The target is a Rieske domain-containing protein from Alphaproteobacteria.

Target sequence: MSDTAADGGWVPTLPVEEIDSEFPSMVTADGVEMVLCRSDGGFFALGNICSHAYARLSDGHTEGNQVFCPIHMGSFDIRTGEAIASPCYEPIATYPTRVDGGIVFVCPVANPPKS

Starting minibinder sequence: SMEEEGRAVVRMVEQNPAFRALFREQVERFAAYLRREHPGEKIIVDRLYDEILRAMAKGEVSKLPQDFQNFIIGQIGVHRKFVKELRKAGLLNQ

In silico complex, binder last:
């Protein structure tokens, strides 16, 4: 039996201990560049490119439920991808995550856009 | 303090070619951001680069416009992450 759904659904990324609570990690799954953020509520994957400055969010930092762009300190909610701090106003994609065996897995198909 | 951290950024730019390239890339993105926010202003990347480094080296970041201060706060974060990666790789004894 083909495991195409399982193979195409979840891509292993990083061990949980390698994901910092302040400095998010860049990961790539099936050609999709993502920023992987750690928060008290778990691990979250978002598109890595700030929708306003087009900088890499993986170069920035997280504080609470927000990831900050290193260019202008605008931010996005790490759970929803919605823009929070000005000058960001357009949301970014989020991607499913789960932890199995101490490894964070991501699905490179974005969550439906719903605010 | 922000002023102490700004001077640490300057030292890393001076001492580490990989960080210098990363910082230059961030300044180029900041220039593009400023051009969008201030259409018609002539933004010269080399002047922006020198102005920002000078302000950080002199501890005069708080005298800059808010968007420059926000950029520098972001770069302090970039630097902190870079230092953490150096420690993980065994390239710093701290």
């Amino acid at each position: 039996m083909s495991d195409t759904a399982a193979d195409g659904g979840w891509v292993p990324t990083l061990p949980v201990e390698e994901i910092d609570s302040e400095f998010p990690s860049m990961v790539t799954a099936d050609g999709v560049e993502m920023v992987l953020c750690r928060s008290d509520g778990g691990f979250f994957a978002l598109g890595n490119i700030c929708s306003h400055a087009y900088a890499r969010l993986s170069d920035g930092h997280t504080e609470g439920n927000q990831v900050f762009c290193p260019i202008h300190m605008g931010s996005f909610d790490i759970r929803t991808g919605e823009a929070i701090a000005s000058p960001c106003y357009e949301p970014i994609a989020t991607y499913p995550t789960r932890v199995d065996g101490g490894i964070v897995f991501v699905c490179p198909v974005a969550n439906p856009p719903k605010s | 303090s922000m002023e102490e951290e700004g001077r640490a950024v300057v030292r890393m730019v001076e001492q580490n070619p990989a960080f210098r390239a990363l910082f230059r890339e961030q300044v180029e993105r900041f220039a593009a951001y400023l051009r969008r926010e201030h259409p018609g202003e002539k933004i010269i990347v080399d002047r922006l680069y020198d102005e920002i480094l000078r302000a950080m080296a002199k501890g005069e970041v708080s005298k800059l416009p808010q968007d420059f201060q926000n950029f520098i706060i972001g770069q302090i974060g970039v630097h902190r992450k870079f230092v953490k990666e150096l420690r993980k790789a065994g390239l710093l004894n701290q």

All structures and binding outcomes here are computed predictions, with no measured affinities behind them.

What does p.Phe71Ile, in the binder's fourth helix, do to the complex?

Result: The modelled interface deteriorates sharply. The binder's Phe71 rests against Ile71 in a target loop, and with isoleucine in its place the binder cannot be positioned reliably. Both side chains are hydrophobic, so the ring's size or shape probably matters. The starting sequence remains the working design.

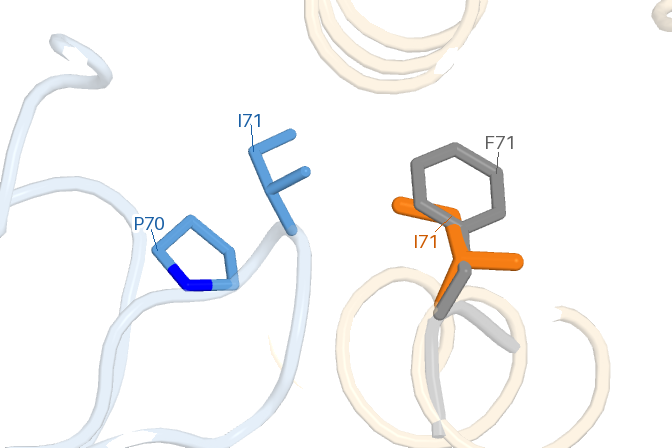
The p.Phe71Ile variant laid onto the earlier pose near target Pro70 and Ile71, with the old side chain gray, the new one orange and target residues blue. These views use one predicted model apiece and draw its polar contacts as dashes; the description keeps to bonds found in a majority of the models.

How does p.Leu22Met, in the binder's second helix, fare?

Result: Predicted binding is essentially unchanged. Leu22 only grazes target Asp59, and methionine makes no lasting contact, so little seems to depend on this position. Leucine stays.

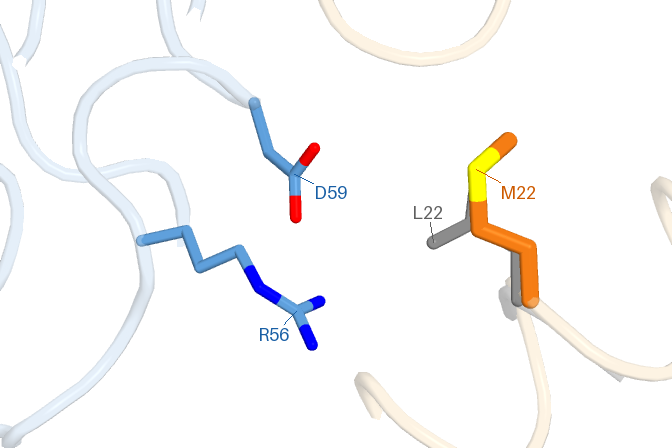
The p.Leu22Met substitution near target Arg56 and Asp59.

What follows from placing a charge in the fourth helix with p.Phe71Asp?

Result: This design is a far poorer predicted binder and is dropped. No dependable binding arrangement emerges. A short carboxylate, costly to withdraw from water, is presumably ill suited to replace the ring against target Ile71.

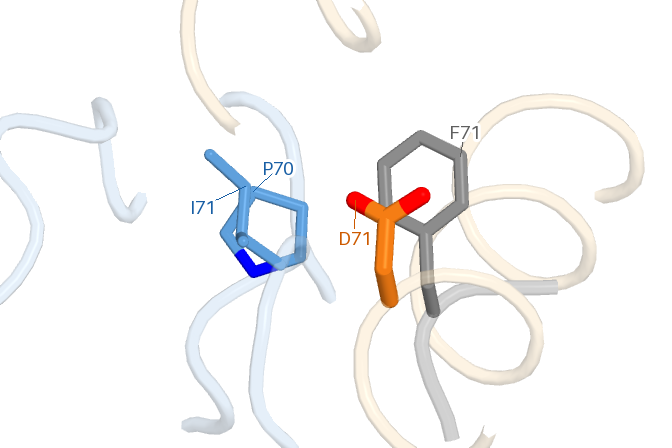
The p.Phe71Asp substitution near target Pro70 and Ile71.

What happens when p.Gly74Asn adds a side chain to the same helix?

Result: The substitution is predicted to destabilize the complex severely. Gly74 lightly brushes target Pro70 and Met73, whereas the asparagine design has no well-defined placement. Glycine, which is kept, may let the helix approach more closely than a side chain would allow.

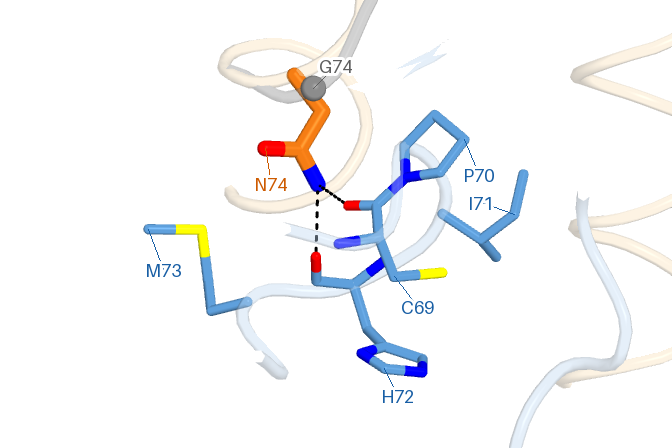
The p.Gly74Asn substitution beside target Cys69, Pro70, Ile71, His72 and Met73.

How does the binder respond to p.Phe71Val?

Result: Predicted binding is greatly impaired, and the binder's position is again uncertain. With isoleucine, aspartate and valine all faring badly, the likeliest reading is that packing against target Ile71 needs the bulk or flat face of a ring. Phe71 stays.

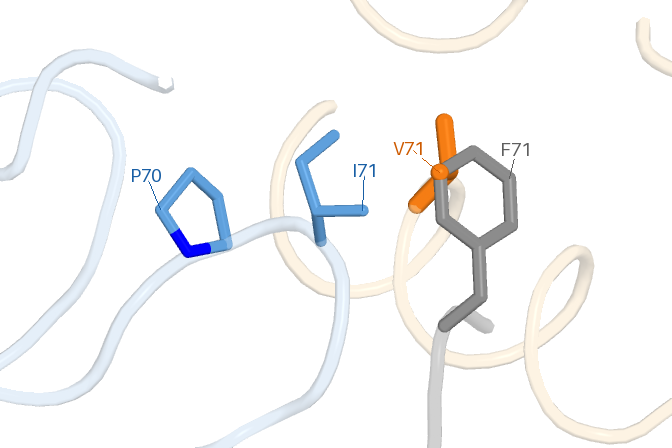
The p.Phe71Val substitution near target Pro70 and Ile71.

What is the effect of shortening an acid in the second helix with p.Glu37Asp?

Result: The modelled interface holds steady. Aspartate hydrogen-bonds to target His52 just as glutamate does, suggesting that either length can deliver the carboxylate. The working design keeps Glu37.

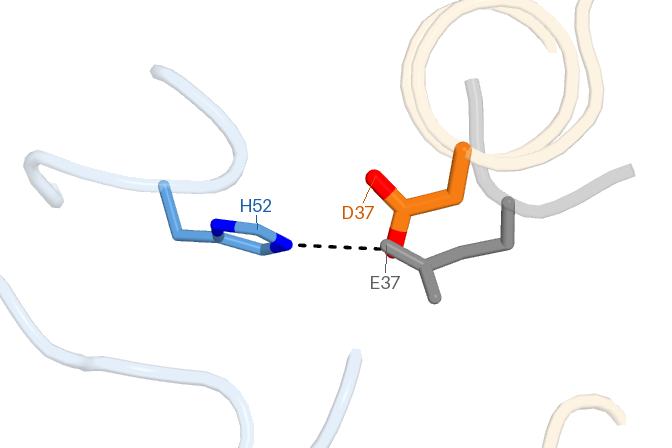
The p.Glu37Asp substitution beside target His52.

What does reversing a charge in that helix with p.Glu25Lys do?

Result: It is predicted to impair binding heavily and is discarded. Glu25 forms a salt bridge with target Arg56, while lysine finds no stable partner and may be repelled. The binder's Arg29 gains a salt bridge to target Asp59 but loses its hydrogen bond to the backbone of target Tyr54. The binder also loses Gln26's hydrogen bond to target Asp59 and Arg80's packing against target Phe23.

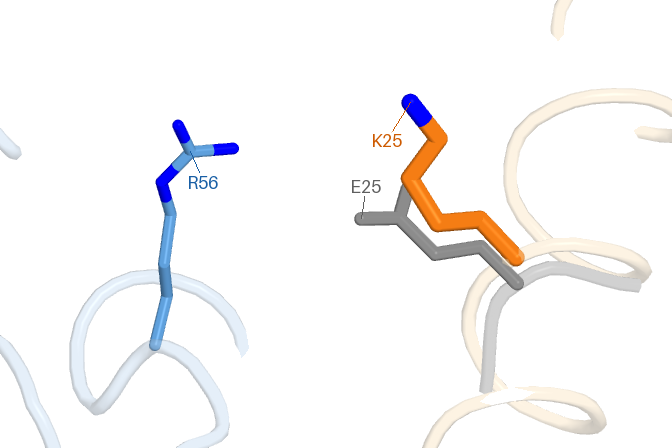
The p.Glu25Lys substitution near target Arg56.

What comes of introducing a ring into the fourth helix with p.Gly77Phe?

Result: The modelled interface improves, and this becomes the working design. Gly77 makes only glancing contact with target Phe23, whereas phenylalanine packs against His61 on a target strand. The added contact surface apparently outweighs the loss of the salt bridge between binder Arg80 and target Glu22.

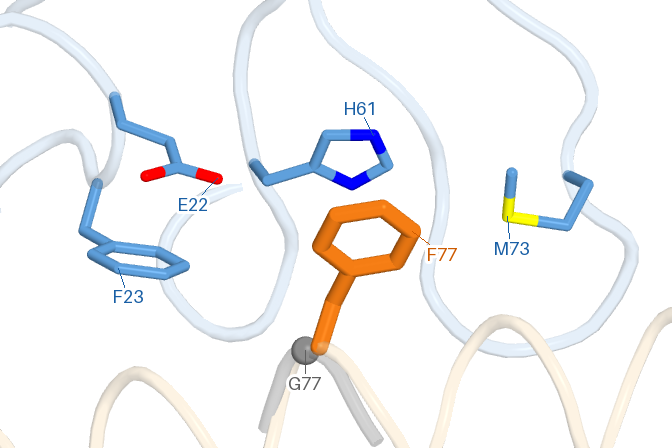
The p.Gly77Phe substitution among target Glu22, Phe23, His61 and Met73.

How does p.Asn16Asp, in a binder loop, compare with the new working design?

Result: The two are comparable predicted binders, and Asn16 stays. Neither side chain holds a contact with the target. Binder Arg36 loses a hydrogen bond to the backbone of target Ala53, at no evident cost.

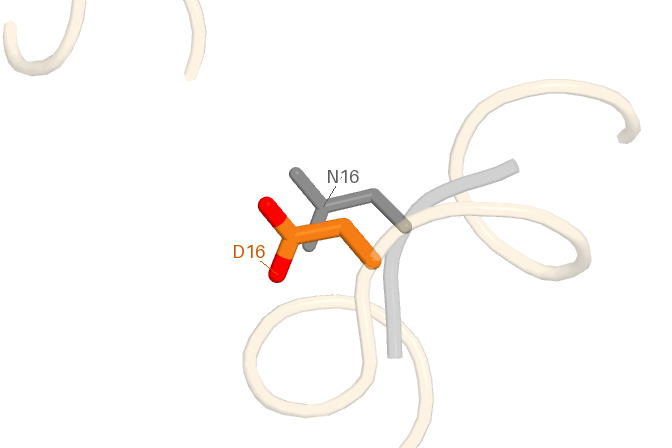
The p.Asn16Asp substitution, with no target residue close enough to draw.

What happens when p.Arg80Leu removes a charge from the fourth helix?

Result: Predicted stability scarcely moves. Arginine lies against Phe23 in a target loop, and the shorter leucine only just reaches it. That packing seems to contribute little, and the substitution is not adopted.

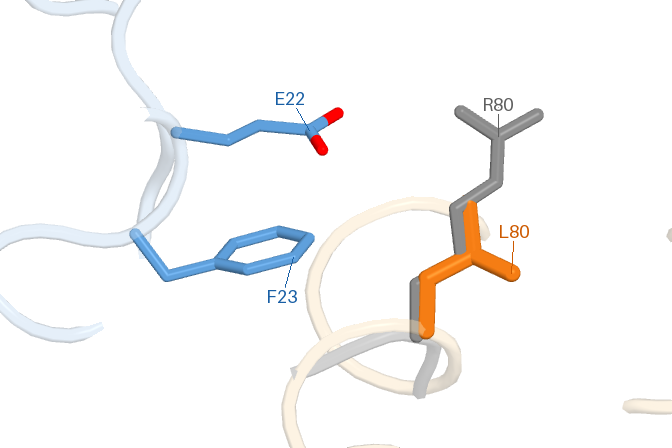
The p.Arg80Leu substitution near target Glu22 and Phe23.

What does the added hydroxyl of p.Phe68Tyr do?

Result: It makes no appreciable difference to predicted binding. Although this position lies in the fourth helix, neither ring engages the target consistently. Phe68 remains.

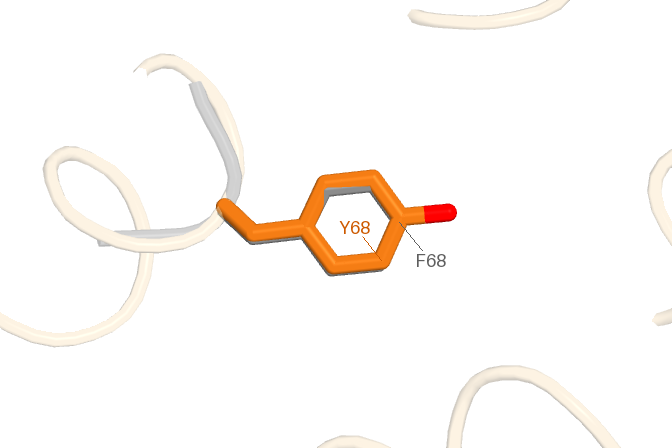
The p.Phe68Tyr substitution, with no target residue within drawing range.

How does p.Ile76Met, further along that helix, turn out?

Result: The modelled complex is about as stable as before. Neither isoleucine nor methionine keeps hold of the target, which probably explains the tolerance. The working design stands.

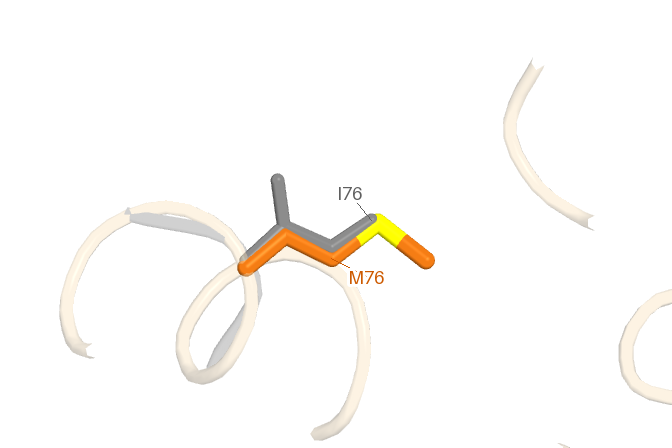
The p.Ile76Met substitution, with no target residue near enough to show.

What follows from the charge reversal p.Arg36Glu in the second helix?

Result: Predicted binding stays level. Arg36 hydrogen-bonds to the backbone of target Ala53 and packs against target Tyr54, while glutamate merely skims target His52 and Tyr54. Meanwhile, binder Gln26 gains packing with target Ile71, and binder Arg29 loses it with target Ala55. Arginine is retained, though its contacts appear dispensable.

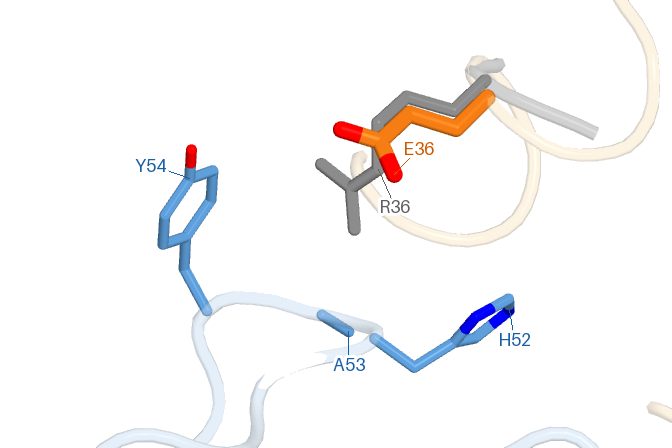
The p.Arg36Glu substitution beside target His52, Ala53 and Tyr54.

What about a neutral amide at that position, p.Arg36Gln?

Result: The modelled interface neither improves nor deteriorates noticeably. Glutamine replaces arginine's contacts with a hydrogen bond to the backbone of target His52. Positive, negative and neutral side chains perform alike here, so charge seems unimportant. Arg36 stays.

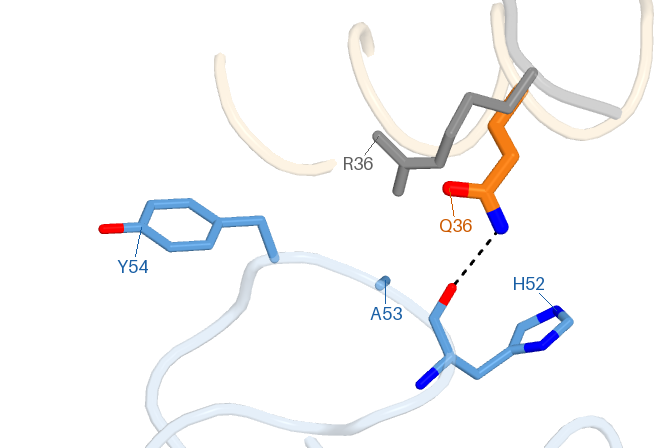
The p.Arg36Gln substitution beside target His52, Ala53 and Tyr54.

How does the fourth helix take another ring, through p.Gly74Phe?

Result: The design is a much poorer predicted binder and is set aside. Glycine's light contact with target Pro70 and Met73 gives way to a complex with no trustworthy arrangement. Since polar asparagine and hydrophobic phenylalanine have the same effect, lack of room is the probable cause.

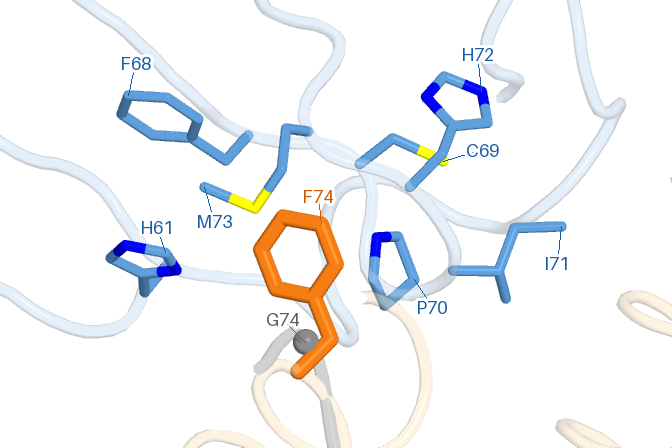
The p.Gly74Phe substitution among target His61, Phe68, Cys69, Pro70, Ile71, His72 and Met73.

What does exchanging a ring for a long cation, p.Phe77Arg, do?

Result: It is predicted to destabilize the complex, so Phe77 stays. Arginine still packs against target His61 and even adds a hydrogen bond, so the contacts alone do not explain the decline. A rigid, nonpolar ring may be cheaper to fix in place and shield from water.

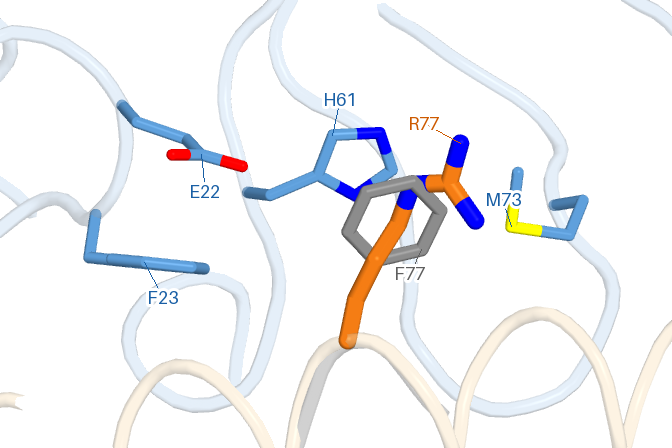
The p.Phe77Arg substitution among target Glu22, Phe23, His61 and Met73.

How does a flexible, uncharged side chain fare in p.Arg80Met?

Result: Predicted binding is much the same. Methionine lies against target Phe23 as arginine does. Together with the leucine design, this suggests that the charge is unnecessary in the working design, which is left unchanged.

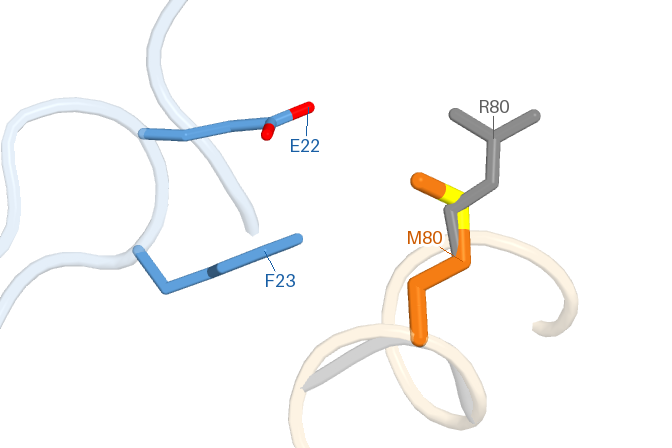
The p.Arg80Met substitution near target Glu22 and Phe23.

What is the effect of p.Lys84Arg, also in the fourth helix?

Result: The modelled interface is on a par with that of the working design. Both side chains form a salt bridge with target Asp20 and pack against target Asp20 and Phe23, so either long cation appears to serve. Lys84 is kept.

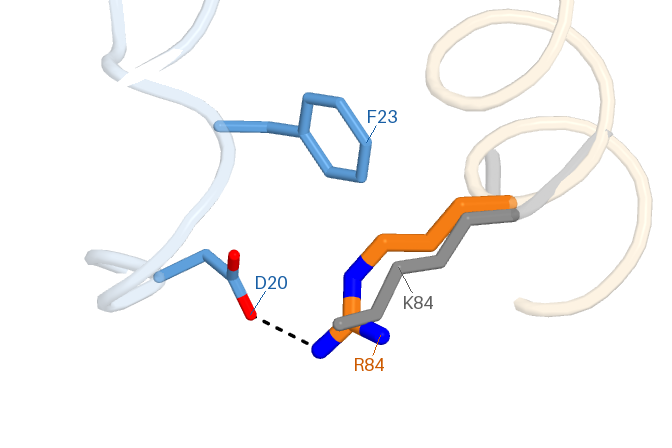
The p.Lys84Arg substitution beside target Asp20 and Phe23.

What happens when p.Arg29Ile places a branched hydrophobic residue in the second helix?

Result: The substitution is predicted to improve binding and joins the working design. Arg29 packs against target Ala55 and Ile71 and hydrogen-bonds to the backbone of target Tyr54, but sits near the positive charge of target Arg56. Isoleucine gives up the hydrogen bond and keeps the packing. Relief of charge repulsion and a better match to these nonpolar neighbours plausibly account for the gain.

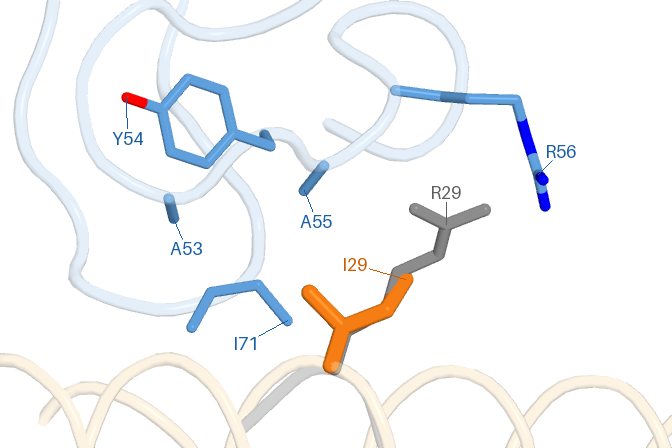
The p.Arg29Ile substitution among target Ala53, Tyr54, Ala55, Arg56 and Ile71.

The best design overall carries p.Gly77Phe and p.Arg29Ile. It is a far better predicted binder than the starting sequence, and its interface is modelled with confidence.

Final sequence: SMEEEGRAVVRMVEQNPAFRALFREQVEIFAAYLRREHPGEKIIVDRLYDEILRAMAKGEVSKLPQDFQNFIIGQIFVHRKFVKELRKAGLLNQ

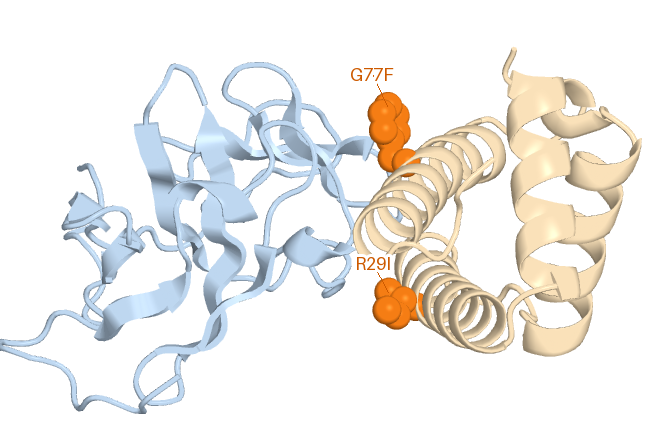
The whole final complex, with the target pale blue, the binder pale orange and side chains that differ from the start as orange spheres.

For this target, the predictions favor hydrophobic packing around its Ile71, supplied by the binder's Ile29, Phe30, Tyr33 and Phe71. They favor phenylalanine over smaller side chains at binder position 71, glycine at 74 next to target Pro70 and Met73, and a nonpolar ring at 77 against target His61. Around that core, they favor an acid at binder position 25 to pair with target Arg56. They accept either acid at 37 for target His52, and either lysine or arginine at 84 for target Asp20.

The binder's Gln26, Asn70, Ile73, Gln75 and Lys81 also contact the target, but like Phe30 and Tyr33 they are never substituted, so their preferences remain open. Binder positions 16, 22, 36, 68, 76 and 80 tolerate the substitutions tried without predicted gain. The predictions argue against shrinking binder Phe71, adding bulk at 74, using arginine at 77, and placing positive charge at 25 or 29, close to the target's Arg56.